# Editing a helical minibinder against a response regulator receiver protein

A phenylalanine marks this site on a response regulator receiver protein from Cyanophyceae, lying on a helix between an acidic patch and a largely nonpolar stretch.

Target sequence: MNIKPYKQIINAKSSQNPMILVVEDEEDNLLFISHALVYLQYTFITASNGQEALNLANKYDISLILLDLRLPDINGFDLLKLLKHNNTTRNIPIIAISALIKDEDRKKAQNLGCNDYLTKPYLITELEVKIRQFLPNSFINCRFVNYNAHSVEEVRVWI

Starting 74-residue minibinder: DEIARLRREDRARARFLRRRFAERRERLEREAAASGADDRAKLKRRYDQLQRYLQQLLRLIREDFLRRIREVLQ

A model of the two together, with the target as the first chain:
Amino acid sequence: MNIKPYKQIINAKSSQNPMILVVEDEEDNLLFISHALVYLQYTFITASNGQEALNLANKYDISLILLDLRLPDINGFDLLKLLKHNNTTRNIPIIAISALIKDEDRKKAQNLGCNDYLTKPYLITELEVKIRQFLPNSFINCRFVNYNAHSVEEVRVWI
Amino acid sequence: DEIARLRREDRARARFLRRRFAERRERLEREAAASGADDRAKLKRRYDQLQRYLQQLLRLIREDFLRRIREVLQ
């Protein structure tokens, strides 16, 4: 499949386009949420572990974090705590994503400063509702500017 | 003419998603063939999850297409 270069859209000012940081290590979940976000026309970057998430959240102007609490290198609750106690990242809204187990996990995330909670399995419509609570309605952004989306070129063809 | 364009976009989106998920499913099937029987239930759950993910994305694409068709026809 040939993808024609798209010259003019890649220099849109990033501070006007909200960017979502997705923290997810499992490839199937990442495939799903990445395509969902592209279809919903959000700009995003991904991190597959906690250290990468911290680095990206400090490097880029992140408007919302979707944080899977199960990560390979750090307890997701500890990452949530770190993000909320760092002056650079503390004001970024965080939606925690976790399998439904107990209200204790939901309360723990809330006590650590989590702004909302989404239980697995979830519907794309549930995800969209929660994202809209924290982001302004839709900028149609340069869909071709995603930091770690290996599927960016693949996705932009079908839009 | 606009309807024809929207239909082509809808088919292209669906075809792309199906290909992407088929590639991932094939990798899981190869991993299952290489694994002992102990891991089959776990891999089956992954396969079922991929199918559910794909169906949600296809539904959203279809709903977007139908909405756009209604806008053209009104």
């Amino acid at each position: 499949m040939n993808i024609k270069p798209y010259k003019q859209i890649i220099n849109a000012k990033s501070s006007q386009n909200p960017m979502i940081l997705v923290v997810e290590d499992e490839e199937d979940n990442l495939l799903f949420i990445s395509h969902a976000l592209v279809y919903l026309q959000y700009t995003f970057i991904t991190a597959s572990n906690g250290q990468e998430a911290l680095n990206l959240a400090n490097k880029y102007d992140i408007s919302l974090i979707l944080l899977d609490l199960r990560l390979p290198d750090i307890n997701g609750f500890d990452l949530l705590k770190l993000l909320k106690h760092n002056n650079t990242t503390r004001n970024i809204p965080i939606i925690a994503i976790s399998a439904l187990i107990k209200d204790e996990d939901r309360k723990k995330a809330q006590n650590l400063g989590c702004n909302d909670y989404l239980t697995k399995p979830y519907l794309i419509t549930e995800l969209e509702v929660k994202i809209r609570q924290f982001l302004p309605n839709s900028f149609i952004n340069c869909r071709f500017v995603n930091y770690n989306a290996h599927s960016v070129e693949e996705v932009r063809v079908w839009i | 003419d606009e309807i024809a364009r929207l239909r082509r976009e809808d088919r292209a989106r669906a075809r792309f998603l199906r290909r992407r998920f088929a590639e991932r499913r094939e990798r899981l099937e190869r991993e299952a063939a290489a694994s002992g029987a102990d891991d089959r239930a776990k891999l089956k759950r992954r396969y079922d999850q991929l199918q559910r993910y794909l169906q949600q994305l296809l539904r959203l694409i279809r709903e977007d297409f139908l909405r756009r068709i209604r806008e053209v026809l009104q």

All structures and binding outcomes here are computed predictions, and experiments might show something different. Each mutant is made from, and compared with, the best binder so far, called the incumbent.

## L17V/L50A

Problem: Binder Leu17 (helix 1) touches target His35, and binder Leu50 (helix 2) touches target Asp28. True or false: L17V/L50A changes predicted binding very little?

Solution: False; predicted binding deteriorates sharply. No reliable pose emerges. The shorter side chains may leave gaps, though neither edit can be blamed alone.

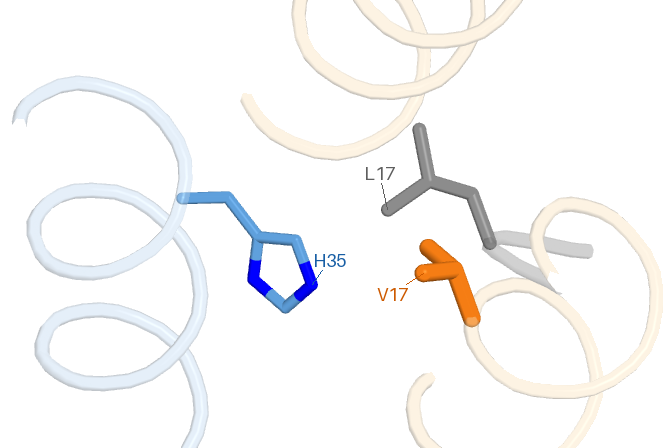
L17V beside target His35, with the old side chain gray, the new one orange and target residues blue. In every panel, a dashed line is a polar contact in that particular model; the text counts only contacts that most of the models share.

## R46V/I61T

Problem: On binder helix 2, Arg46 grazes target Asp28 and Ile61 rests against target Tyr39. What is the expected outcome of R46V/I61T?

Solution: Binding is likely much impaired. The mutant cannot be placed with confidence; lost charge, lost nonpolar surface or both could be responsible.

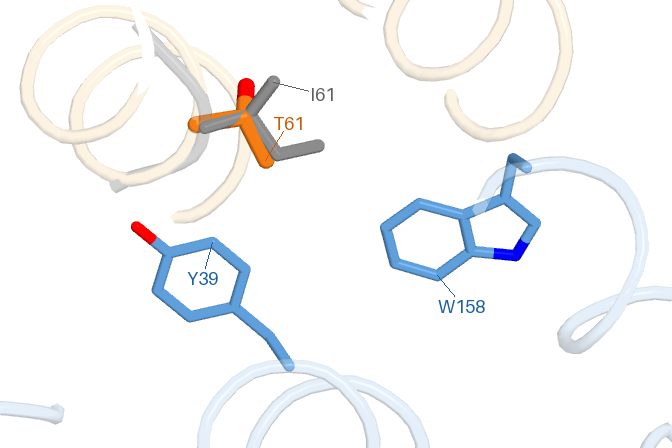
I61T laid onto the earlier pose, with target Tyr39 and Trp158.

## F16K

Problem: Binder Phe16, on helix 1, lies against target Met1 and His35. After F16K, is predicted binding more or less avid?

Solution: More avid, it seems, and this mutant becomes the incumbent. Lys16 has no lasting contact, but the pose shifts and binder Leu57 reaches target Tyr39. Removing a bulky nonpolar group may let the binder settle better.

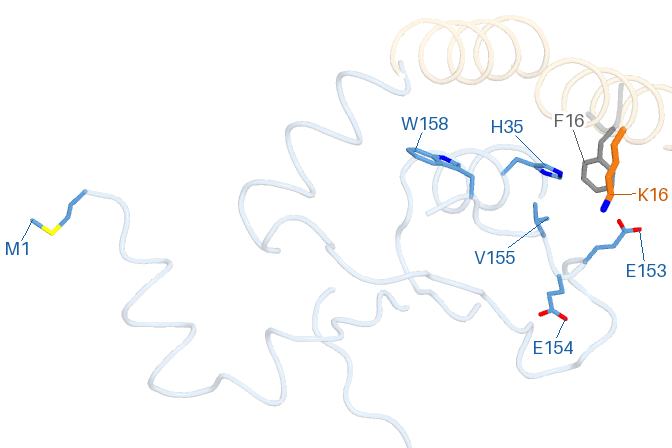
F16K with target Met1, His35, Glu153, Glu154, Val155 and Trp158.

## K16P/R46H

Problem: Binder Lys16 has no regular partner, while Arg46 now forms salt bridges with target Glu26 and Asp28. True or false: K16P/R46H hardly alters modelled binding?

Solution: False; modelled binding deteriorates greatly. Pro16 stays unengaged and His46 only brushes the acids. Among other shifts, binder Tyr53 loses its hydrogen bond to target Asn29 while binder Gln49 gains one. Proline may distort helix 1, and mostly neutral histidine probably replaces arginine poorly.

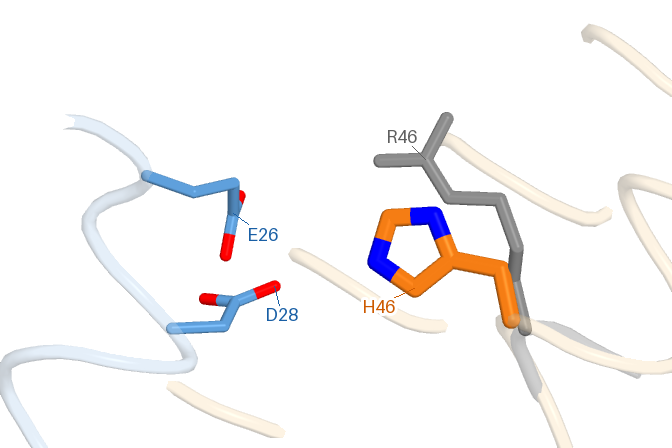
R46H with target Glu26 and Asp28, the old binder laid onto the new pose.

## L50V

Problem: Binder Leu50 sits against target Asp28. What should be expected of L50V?

Solution: Binding is predicted to be impaired. Val50 still touches that aspartate, but binder Arg46 loses its salt bridge to it. Leucine's longer reach may support the neighbouring charge pair.

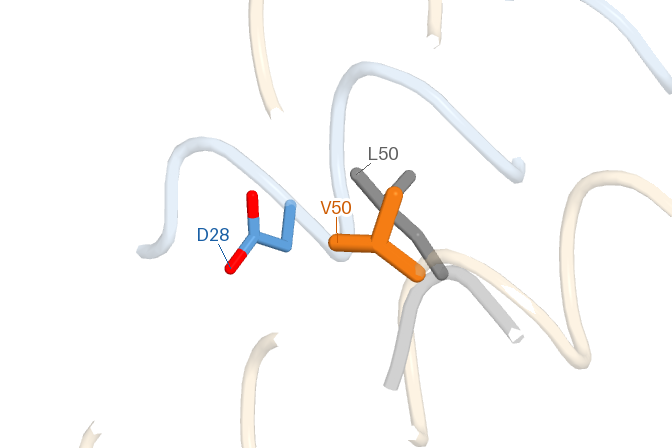
L50V beside target Asp28.

## L60F

Problem: Binder Leu60, on helix 2, nestles among target Tyr39, Leu40 and Ile124. After L60F, does the binder hold on more or less avidly?

Solution: Apparently neither; predicted binding looks unchanged, and Leu60 stays. Phe60 keeps the same partners in a shifted pose, suggesting that this nonpolar patch has room for a ring.

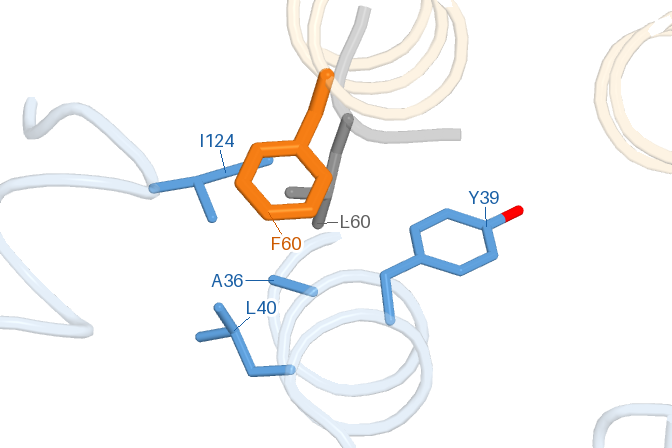
L60F with target Ala36, Tyr39, Leu40 and Ile124.

## Q56N

Problem: Binder Gln56, on helix 2, touches target Phe32, Leu123 and Ile124 and hydrogen-bonds to the target backbone at Tyr122 and Ile124. True or false: Q56N makes little difference?

Solution: False; computed binding deteriorates steeply. Asn56 keeps every contact except the hydrogen bond to Ile124. One methylene shorter, it probably cannot span both backbone sites.

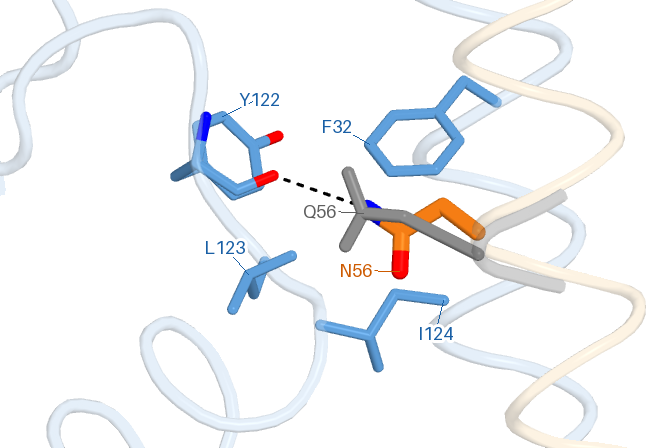
Q56N with target Phe32, Tyr122, Leu123 and Ile124.

## F21N

Problem: Binder Phe21, on helix 1, leans on target Leu31. How is F21N expected to compare with the incumbent?

Solution: Binding is likely impaired. Asn21 finds no partner, and binder Leu17 and Arg24 lose packing as the pose moves. Binder Lys16 reaches target Ile159, but binder Arg13 approaches the like-charged target Arg156. The ring may help seat helix 1.

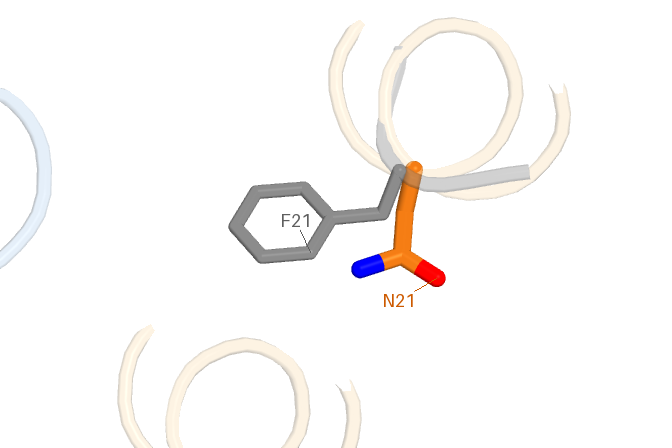
F21N, with the old binder laid onto the new pose.

## R24K/L60M

Problem: Binder Arg24, on helix 1, pairs with target Glu27 and Asp28 and touches target Leu31; binder Leu60 meets target Tyr39, Leu40 and Ile124. Is binding more or less avid after R24K/L60M?

Solution: Far less avid, the prediction suggests. Lys24 keeps the salt bridges, Met60 trades target Leu40 for His35, and binder Leu57 and Ile61 leave target Tyr39. That lost packing may matter, but either edit could cause it.

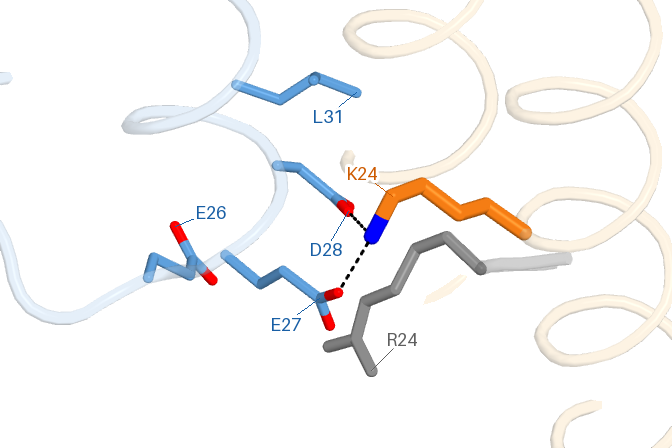
R24K with target Glu26, Glu27, Asp28 and Leu31.

## R13N

Problem: Binder Arg13, on helix 1, only skims target Tyr39 and Trp158. True or false: R13N changes predicted binding very little?

Solution: True, and the incumbent stands. Asn13 meets target Tyr147 in a shifted pose, while binder Leu57 leaves target Tyr39. The gain and loss may offset each other.

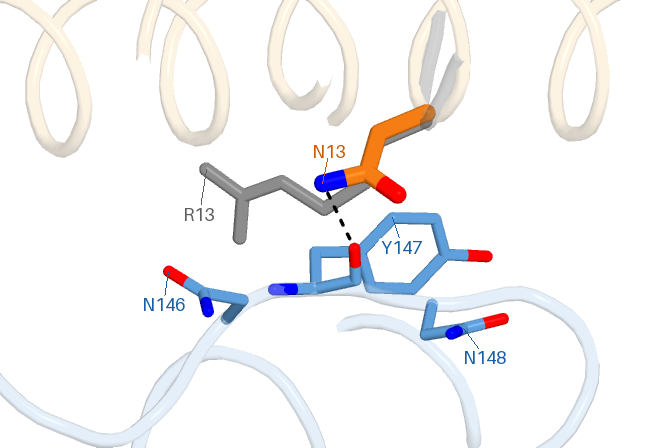
R13N with target Asn146, Tyr147 and Asn148, the old binder laid onto the new pose.

## R7L/Y53D

Problem: Binder Arg7 (helix 1) has no persistent contact; Tyr53 (helix 2) covers target Asp28, Asn29 and Phe32, hydrogen-bonding to Asn29. What is the expected effect of R7L/Y53D?

Solution: Binding is predicted to be severely impaired. Leu7 remains unengaged, Asp53 keeps only Phe32, and binder Arg24 leaves target Leu31. Swapping a ring for a negative charge beside the acidic patch is a plausible cause, though Y53D is not tested alone.

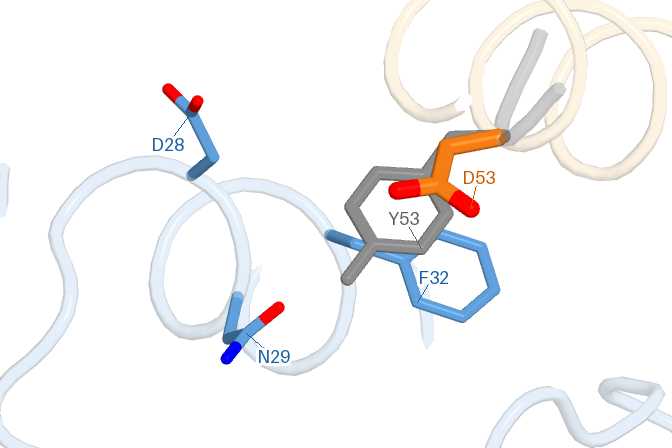
Y53D with target Asp28, Asn29 and Phe32.

## R20N/F21L

Problem: Binder Arg20 and Phe21 both touch target Leu31 from helix 1. Does R20N/F21L bind more or less avidly?

Solution: Much less avidly, as modelled. Neither new residue holds a contact; binder Leu17 and Arg24 lose packing, and binder Arg46 loses its bridge to target Asp28. As with F21N, uncovering Leu31 may unseat helix 1, though each edit's share is unknown.

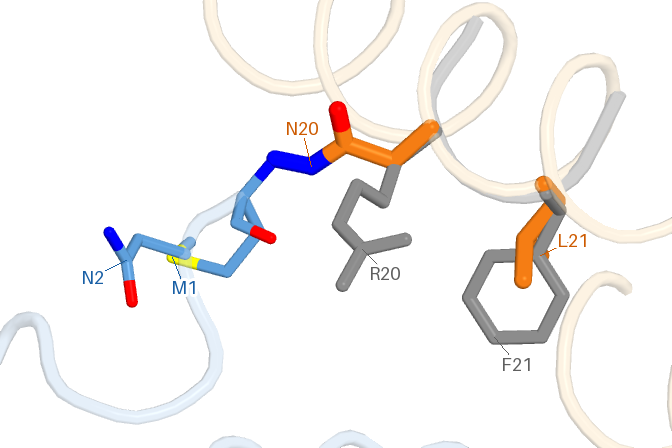
R20N/F21L with target Met1 and Asn2, the old binder laid onto the new pose.

## L60Y

Problem: Binder Leu60 contacts target Tyr39, Leu40 and Ile124. True or false: L60Y leaves computed binding much as it is?

Solution: True, so leucine remains. Tyr60 reaches the same residues after a shift in pose. As with phenylalanine, the extra bulk seems tolerated but unrewarded.

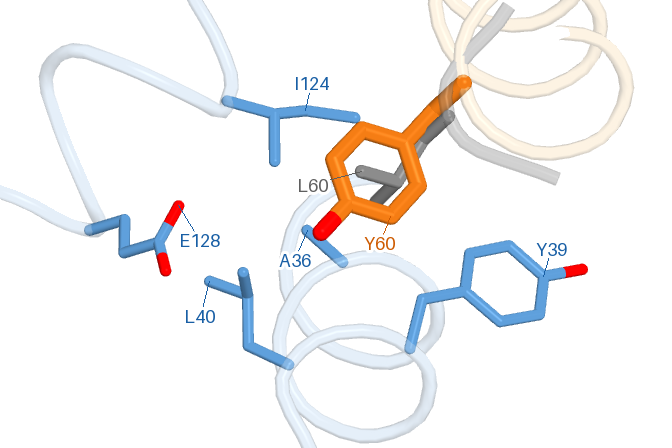
L60Y with target Ala36, Tyr39, Leu40, Ile124 and Glu128.

## I61Q

Problem: Binder Ile61 presses against target Tyr39. What outcome is expected for I61Q?

Solution: Predicted binding is heavily impaired. Gln61 scarcely reaches the tyrosine, and binder Leu57 loses it as the pose moves. A flexible amide probably covers the aromatic ring less well than a branched hydrocarbon.

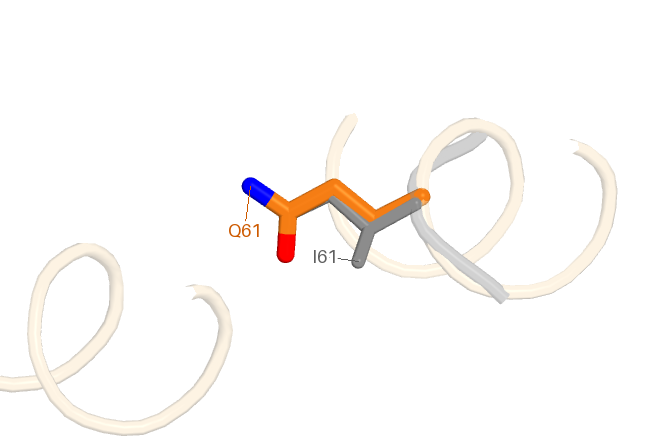
I61Q, with the old binder laid onto the new pose.

## L50Q

Problem: Binder Leu50 offers target Asp28 only nonpolar contact. After L50Q, is binding more or less avid?

Solution: Far less avid, by prediction. Gln50 keeps the contact and adds a hydrogen bond to Asp28, but binder Leu57 leaves target Tyr39. The new bond may not repay the cost of stripping water from the amide.

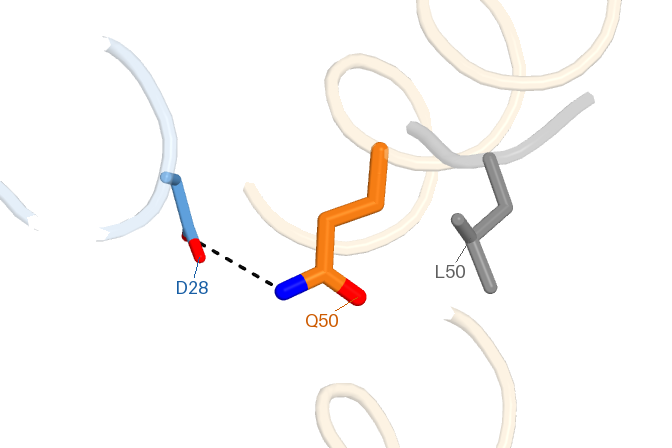
L50Q beside target Asp28.

## R46N/R68F

Problem: On binder helix 2, Arg46 bridges target Glu26 and Asp28, while Arg68 has no stable partner. True or false: R46N/R68F has little effect?

Solution: False; predicted binding deteriorates drastically. There is no dependable pose to inspect. Losing the salt bridges is a reasonable suspect, but Arg46 is never edited alone.

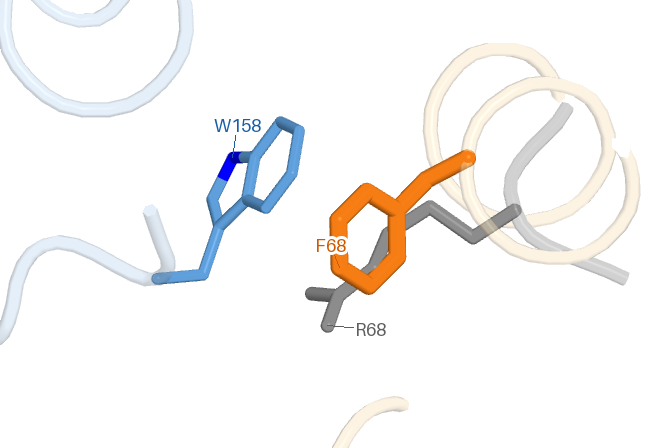
R68F laid onto the earlier pose, with target Trp158.

## A12R/K16H

Problem: Neither Ala12 nor Lys16, on binder helix 1, keeps a target contact. What is the expected outcome of A12R/K16H?

Solution: Binding is likely improved in the model, and both edits are kept. The pose shifts and His16 hydrogen-bonds to target His35, which may explain the gain. Arg12 has no regular contact, but its contribution cannot be excluded.

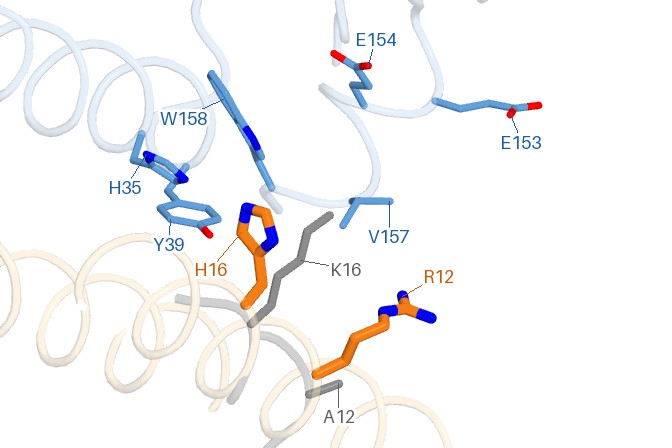
A12R/K16H with target His35, Tyr39, Glu153, Glu154, Val157 and Trp158.

## What this target wants from a binder

The best design carries A12R/F16H relative to the start. It is predicted to bind far better than the starting binder, with a confidently modelled interface.

Final sequence: DEIARLRREDRRRARHLRRRFAERRERLEREAAASGADDRAKLKRRYDQLQRYLQQLLRLIREDFLRRIREVLQ

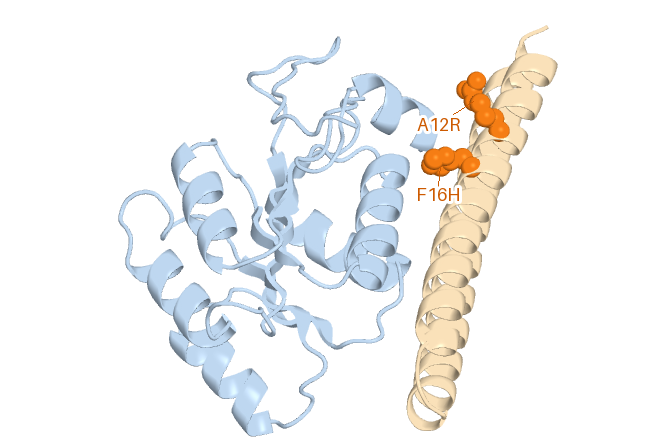
The final complex, target pale blue and binder pale orange, with side chains that differ from the start as orange spheres.

Around target Phe32, the predictions favor binder Tyr53, Leu57 and Gln56, whose amide is long enough to bond to the target backbone at both Tyr122 and Ile124. Target Tyr39 suits nonpolar partners: binder Leu17, Leu57, Leu60 and Ile61. Position 60 also accepts phenylalanine or tyrosine.

At target Glu26, Glu27 and Asp28, the favored design supplies positive charge through binder Arg24, Arg27 and Arg46, with Leu50 alongside. Binder helix 1 fares best with Phe21 against target Leu31 and a polar residue at 16, such as histidine facing target His35.

The predictions argue against shortening binder Gln56 or Leu50, and against polar amides at 21, 50 or 61. Evidence from paired edits, which is less certain, also discourages proline at 16, an acid at 53 and removal of Arg46.